Shaping a nanobody against ribosomal protein bS18

The chemical problem at this site was one of mixed surfaces. Aromatic and aliphatic side chains on short helices lay beside loops carrying arginines and polar groups, so a partner had to cover greasy patches without stranding charges or hydrogen bonds. The target was the small ribosomal subunit protein bS18 from Katanobacteria, and the binder was a 112-residue nanobody. Every structure and effect described here was computed, and none was confirmed by experiment.

Target sequence: MAKKQKRKQPSQKTQNAALRTTCWFCDHDVTPDYKDPKTLGYFLTPRGRVLPRHITSVCASCQRGLAVQIKRARQLALIR

Starting nanobody: EVQLVESGGGLVQAGGSLRLSCVASGIISSYAIMAWYRQPPGNERDWVATIFDDKPHYADSVKGRFTVSRDNAKNTLYLQMNSLEPEDTATYYCWDNGNRIWGQGTLVTVSS

Folding the sequences together gives this model.
């Protein structure tokens, strides 16, 4: 069985909602959060660089939030 | 404990094909990003391919020649490598982004 073939609901993001609906954060109703470095790490390369949107399908709004929270986590030494 | 074991490497002539396997022991997260990296002799590990939410992505140098796929029933990640070139010579590593662990690697040597 396909494990992820239907949408729970349309994304409320602007143009990304129309073009892509598989943003992990929107699909799981999760916001990027520096206090959860495990989840932030899902979107980092092994060397710690943020994965680009064309790989992760993260919408533009969530990508900006992700970048902010990763920066904060680094400032607090929660991730590299 | 989750472990990754790569297999399928070996010596192959240029233009040939190999299929690599990466078997995961234990439970892989349902949203795990898994990837193949390779380390040419004397160089850093380079990204080769990623599978995220069953959607494959490739480095430009391998597009059209390599195919990544996953068999969730067997907890196995595959890399089909076609039209191999000497520049593809490297140790190939499986990476599980969810647990942030590497496999031990499997050596691929492509001779001219």
């Amino acid at each position: 069985m396909a494990k992820k073939q239907k949408r729970k609901q349309p994304s409320q993001k602007t143009q990304n909602a129309a073009l892509r609906t598989t943003c992990w954060f929107c699909d799981h109703d999760v916001t990027p959060d520096y206090k959860d470095p495990k989840t932030l790490g899902y979107f980092l390369t092994p060397r710690g660089r943020v994965l680009p949107r064309h790989i992760t399908s993260v919408c533009a709004s969530c990508q900006r939030g992700l970048a902010v929270q990763i920066k904060r986590a680094r400032q607090l030494a929660l991730i590299r | 404990e989750v472990q990754l074991v790569e297999s399928g490497g070996g010596l192959v002539q240029a233009g040939g094909s190999l299929r690599l396997s990466c078997v995961a022991s234990g439970i892989i997260s349902s949203y795990a990003i898994m990837a193949w990296y390779r380390q040419p002799p004397g160089n850093e590990r380079d990204w080769v391919a990623t599978i995220f939410d069953d959607k494959p992505h490739y480095a430009d140098s391998v597009k059209g020649r390599f195919t990544v796929s996953r068999d969730n029933a067997k907890n196995t990640l595959y890399l089909q490598m076609n039209s191999l070139e000497p520049e593809d010579t490297a140790t190939y590593y499986c990476w599980d982004n969810g647990n942030r662990i590497w496999g031990q690697g499997t050596l691929v040597t492509v001779s001219s």

Residues are numbered sequentially along each chain, without an antibody numbering scheme. All mutations were in the binder, and each variant was built on and compared with the best design so far, called the reference.

1. The first variant combined Ile33Asn/Asp53Val, in CDR1 and CDR2. The starting design had no reliable docking position, so neither old residue had assignable contacts. On this prediction, the pair left binding about the same. The variant also failed to settle on the target, and the start remained the reference.

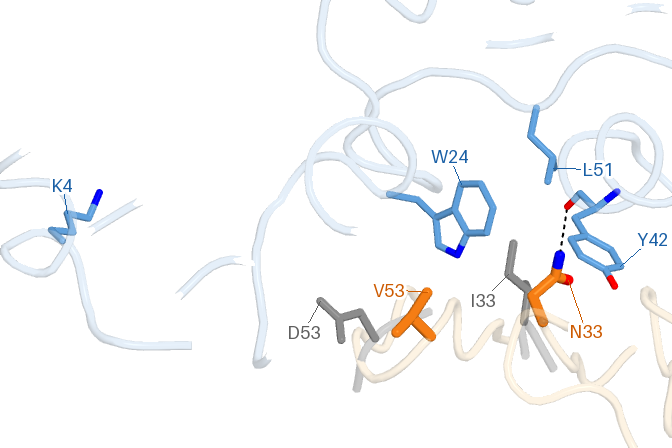
Ile33Asn/Asp53Val with target Lys4, Trp24, Tyr42 and Leu51; in close-ups, old side chains are gray, new ones orange and target residues blue. Each close-up shows one of several predicted models, with close polar atoms joined by dashes; the text follows the consensus of the predictions, so the two can differ.

2. Ile33Gly removed the same CDR1 side chain altogether. This binder was predicted to hold the target far more tightly, and it became the reference. A defined complex appeared, although Gly33 made no steady contact itself. Perhaps a side chain here, whether isoleucine or asparagine, obstructed docking, or glycine let the loop bend differently.

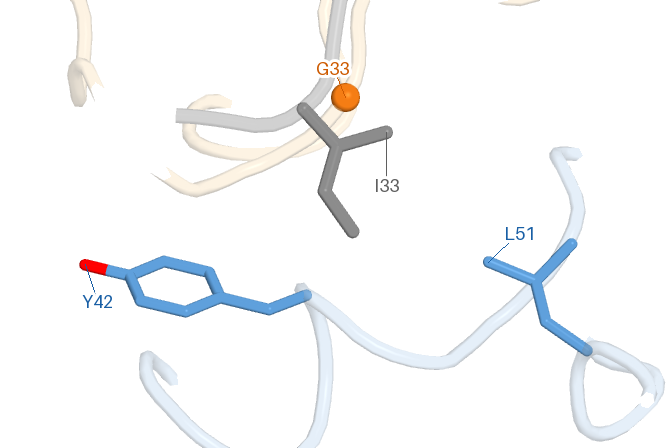
Ile33Gly with target Tyr42 and Leu51.

3. Phe52Met/Arg100Asn altered two contact residues. In CDR2, Phe52 lay against target Phe43, Leu51, Ile55 and Thr56, while in CDR3, Arg100 hydrogen-bonded to the backbone of target Gly41, Leu44 and Thr45. With both mutations in place, predicted binding fell sharply. No reliable complex remained. Losing either the ring or arginine's long polar reach could have been responsible.

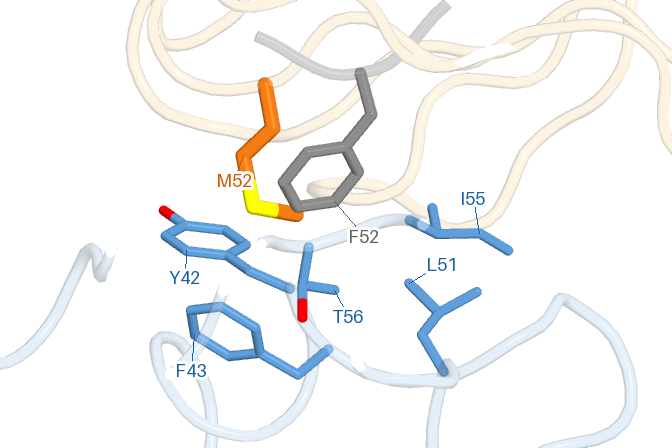
Phe52Met with target Tyr42, Phe43, Leu51, Ile55 and Thr56.

4. Phe52Trp enlarged the ring resting on that largely hydrophobic patch. Modeling suggested that the binder retained its affinity, and the reference stayed unchanged. Trp52 touched the same four target residues, so the patch apparently accepted either aromatic side chain.

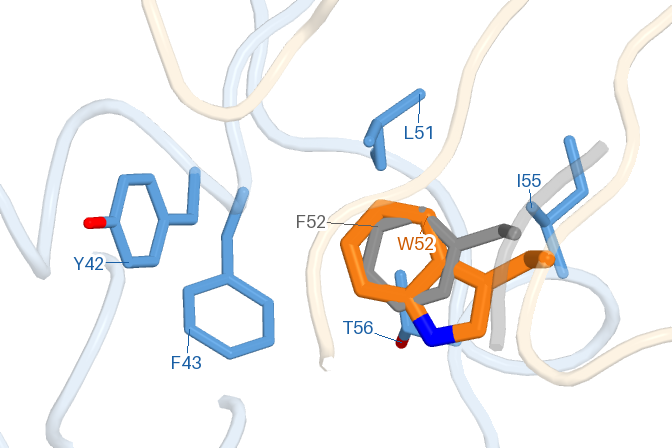
Phe52Trp with target Tyr42, Phe43, Leu51, Ile55 and Thr56.

5. Ser29Gln lengthened a CDR1 residue that had no consistent contact. With this mutation, computed binding held steady, and it was not kept. Gln29 reached target Tyr42, but binder Tyr31 lost its contact with that ring, so one interaction may simply have replaced another.

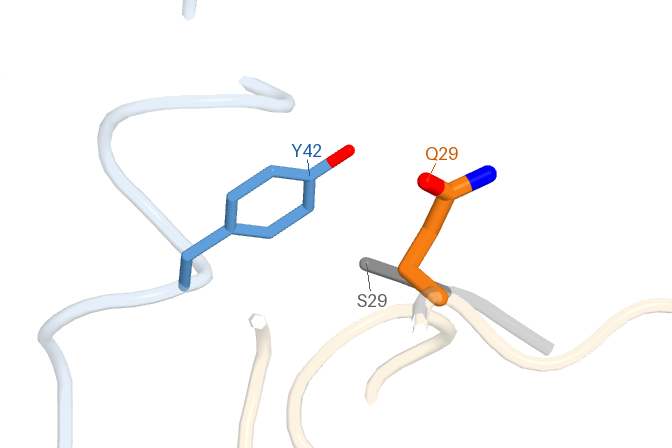
Ser29Gln with target Tyr42.

6. Ser29Asn/Phe52Pro changed that same serine along with the ring on the Phe43 patch. On this prediction, binding became much weaker. The binder no longer docked convincingly. Proline, which lacks the ring and constrains the backbone, was the likelier cause, since position 29 had tolerated glutamine.

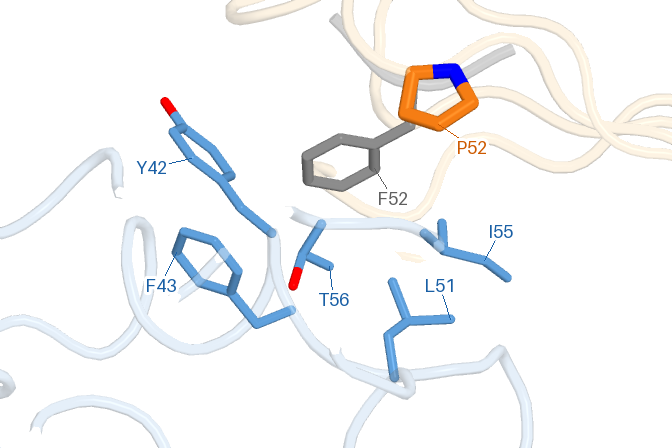
Phe52Pro, with the designs superimposed, beside target Tyr42, Phe43, Leu51, Ile55 and Thr56.

7. Next came Ala32Val/Phe52Trp/Asp54Gly. In CDR1, Ala32 touched target Tyr42; in CDR2, Phe52 covered its patch and Asp54 had no steady partner. This variant was expected to bind more tightly, and all three mutations entered the reference. Val32 and Trp52 kept their predecessors' partners, Gly54 made no steady contact, and binder Tyr31 stopped packing against target Trp24, Tyr42 and Phe43. Tryptophan alone had been neutral, so a snugger valine or a freer CDR2 turn may have helped, but neither was tested separately.

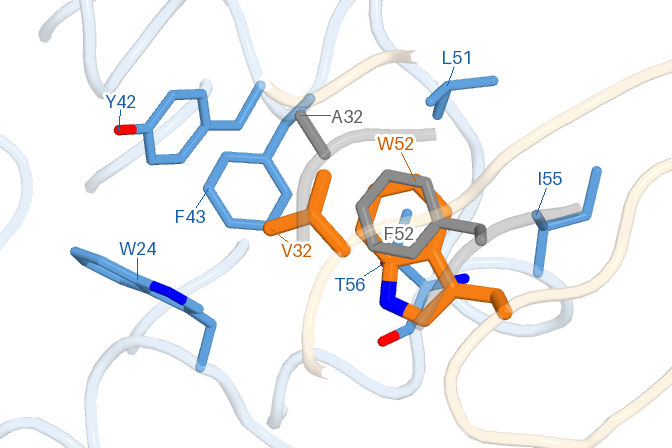
Phe52Trp and Ala32Val with target Trp24, Tyr42, Phe43, Leu51, Ile55 and Thr56.

8. Ile28Leu/Asp53Ile changed a CDR1 and a CDR2 residue, both without stable contacts. With the pair in place, modeled binding stayed level, and the reference stood. Leu28 remained out of contact, while Ile53 met target Thr22, evidently to little net effect.

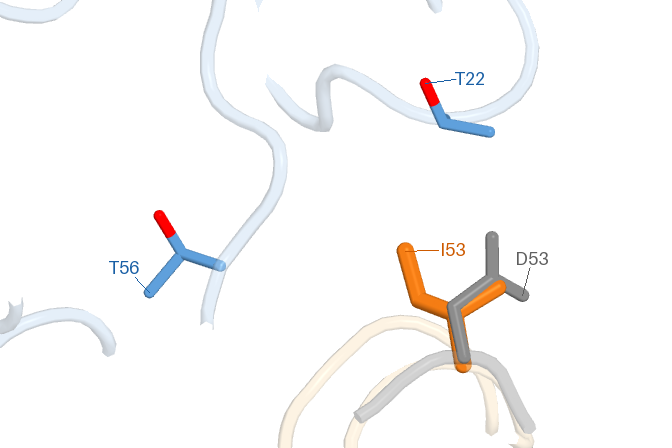
Asp53Ile with target Thr22 and Thr56.

9. Tyr31Leu/Trp52Ser/Gly98Glu involved all three CDRs. Tyr31 had grazed target Trp24 and His28, Trp52 had covered the Phe43 patch, and Gly98 had brushed target Tyr42. Modeling suggested that the binder lost much of its affinity. It docked differently, with Ser52 just reaching target Ala77 and neither Leu31 nor Glu98 holding a contact. A small polar serine seemed a poor cover for the patch, though the other mutations may have contributed.

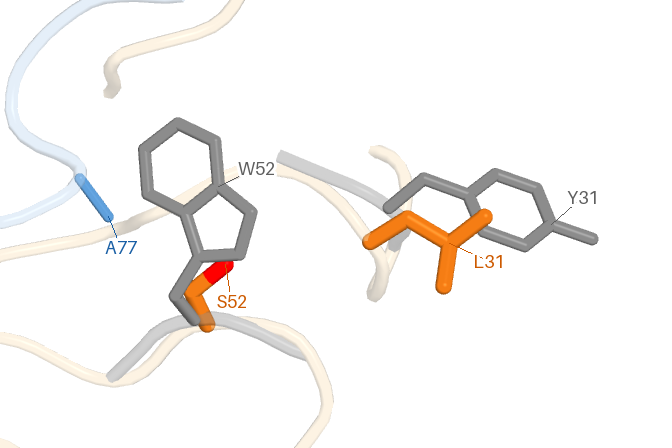
Trp52Ser and Tyr31Leu, with the designs superimposed, beside target Ala77.

10. Asp53Tyr/Asn97Pro replaced the unpartnered aspartate and a CDR3 asparagine that hydrogen-bonded to the backbone of target Tyr42 and Leu44. With these mutations, predicted binding weakened greatly. Tyr53 gained packing on target Thr22 and Trp24 and a hydrogen bond to Asp27. However, Pro97, which cannot donate hydrogen bonds, only leaned on Tyr42, and binder Arg100 lost its packing on Gly41 and its bond to Leu44. The damage to CDR3's polar contacts probably outweighed the additions.

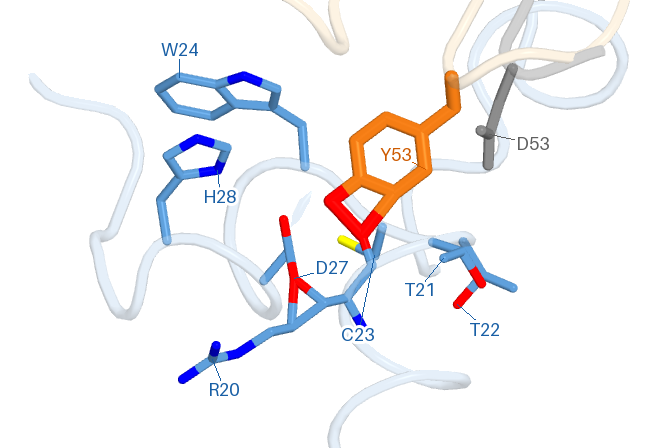
Asp53Tyr with nearby target residues, including Thr22, Trp24 and Asp27.

11. Trp52Val/Asn97Thr/Arg100Tyr replaced the ring on the patch and both CDR3 residues bonded to the target backbone between Gly41 and Thr45. On this prediction, binding was far weaker. The binder shifted to the target's C-terminal end, where Val52 touched Ala77, Thr97 contacted Ala77 through Ile79, and Tyr100 met Ile79 and Arg80. Even with new backbone hydrogen bonds, this arrangement seemed a poor substitute for the original site.

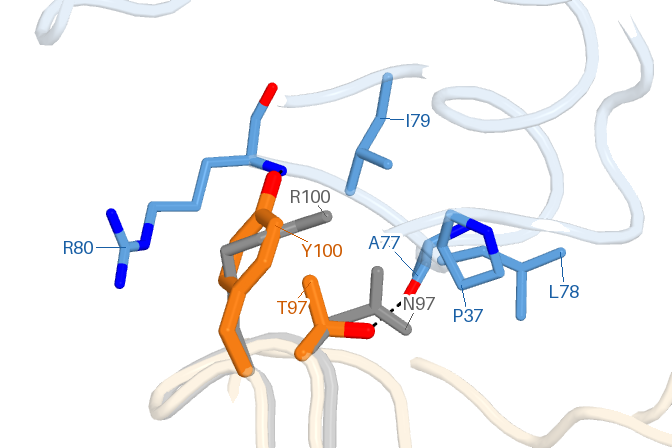
Arg100Tyr and Asn97Thr, with the designs superimposed, beside target Pro37, Ala77, Leu78, Ile79 and Arg80.

12. In His57Tyr/Gly98Pro/Arg100Leu, the CDR2 histidine had rested on target Ile55, Gly98 had skimmed Tyr42, and Arg100 had bonded to the target backbone. This binder was predicted to hold the target much more loosely. No dependable complex formed. Leucine's side chain cannot hydrogen-bond and proline may have distorted CDR3, but the three effects could not be separated.

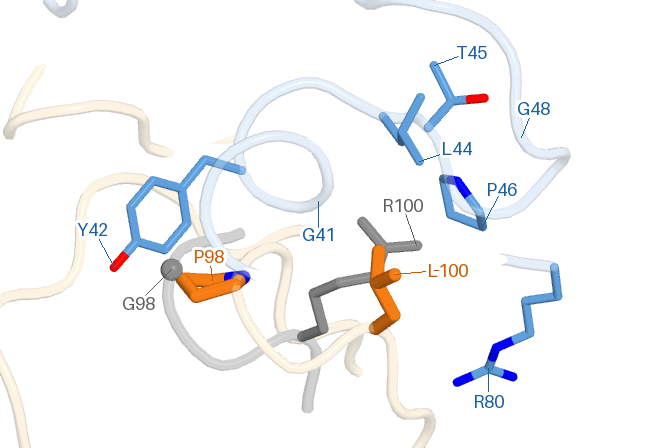
Arg100Leu and Gly98Pro with target Gly41, Tyr42, Leu44, Thr45, Pro46, Gly48 and Arg80.

13. His57Arg/Gly98Lys put long, basic side chains at the positions touching target Ile55 and skimming Tyr42. With both in place, computed binding rose, and this variant became the reference. Arg57 kept the Ile55 contact and added a hydrogen bond to the backbone of target His54, while Lys98 packed against Tyr42. Reach probably mattered more than charge, since neither formed a salt bridge, and either mutation could have supplied the gain.

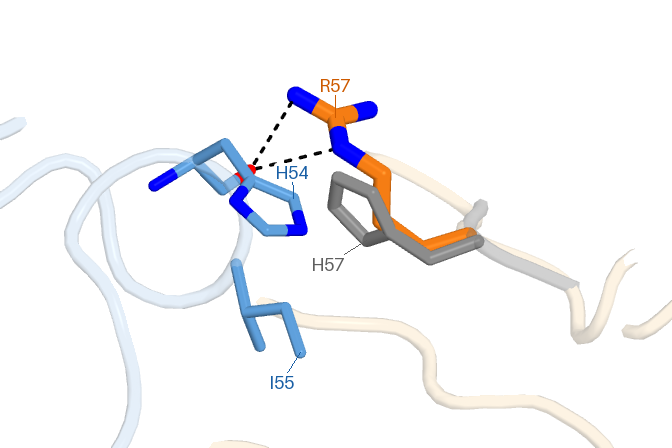
His57Arg with target His54 and Ile55.

14. Trp52Met changed only the residue covering target Phe43, Leu51, Ile55 and Thr56. Modeling suggested a large loss of affinity. Met52 kept just Phe43 and Thr56. Binder Tyr31 and Asp53 also lost the packing and salt bridge they had by then made with target Arg20, and Asn97 lost its bond to Leu44. Hydrophobicity alone thus appeared insufficient; a broad, rigid ring may have steadied the whole interface.

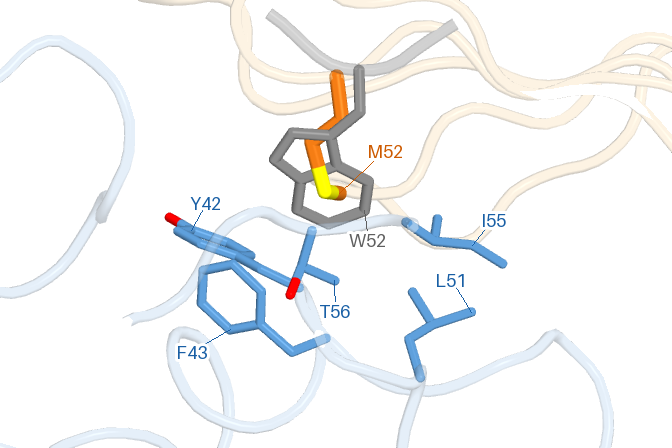
Trp52Met with target Tyr42, Phe43, Leu51, Ile55 and Thr56.

15. Trp95Thr shortened a residue at the base of CDR3 that lay against target Pro46. With this mutation, predicted binding weakened severely. The docking became unreliable. Proline rings stack well on aromatic faces, which threonine could not offer, although the tryptophan may also have supported CDR3 itself.

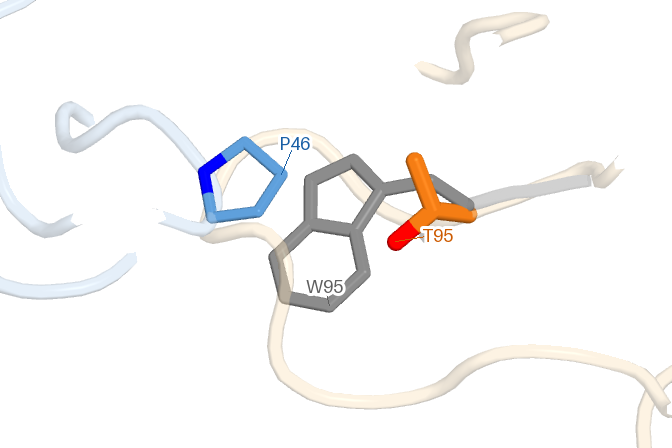
Trp95Thr, with the designs superimposed, beside target Pro46.

16. Trp95Arg/Arg100Ile altered that Pro46 contact together with the arginine bonded to the target backbone. On this prediction, binding was again far weaker. No trustworthy complex emerged, plausibly because both the aromatic face and the hydrogen-bonding side chain were gone.

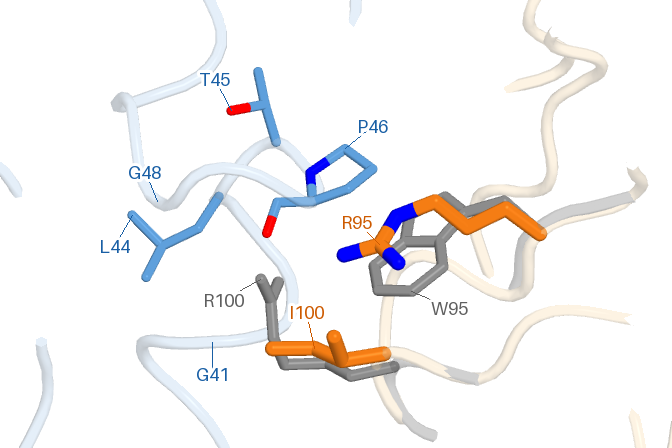
Arg100Ile and Trp95Arg, with the designs superimposed, beside target Gly41, Leu44, Thr45, Pro46 and Gly48.

The best design was variant 13, carrying Ala32Val/Ile33Gly/Phe52Trp/Asp54Gly/His57Arg/Gly98Lys. It had a confidently modeled interface and was predicted to bind far better than the start.

Final nanobody: EVQLVESGGGLVQAGGSLRLSCVASGIISSYVGMAWYRQPPGNERDWVATIWDGKPRYADSVKGRFTVSRDNAKNTLYLQMNSLEPEDTATYYCWDNKNRIWGQGTLVTVSS

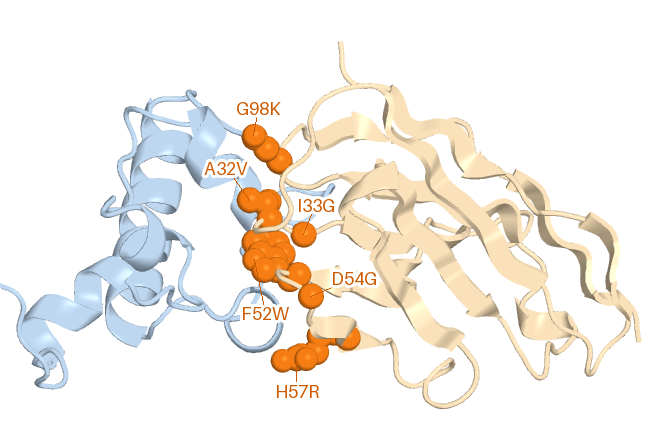
The final complex, with the target pale blue, the binder pale orange and side chains that differ from the start as orange spheres.

What, then, did this target want? The predictions favored two aromatic anchors on the binder: phenylalanine or tryptophan at 52 for target Phe43, Leu51, Ile55 and Thr56, and tryptophan at 95 for target Pro46, which framework Tyr37 and Trp102 also touched. They favored glycine at 33 and hydrogen bonds from Asn97 and Arg100 to the target backbone, though those two residues were never mutated alone.

Around this core, the preferred design placed Val32 and Lys98 on target Tyr42, Arg57 on His54 and Ile55, and salt bridges from Asp53 and framework Glu44 to target Arg20 and Arg47, respectively. The predictions argued against nonaromatic residues at 52 or 95, restoring bulk at 33, and sacrificing CDR3's backbone contacts for extra packing at the rim.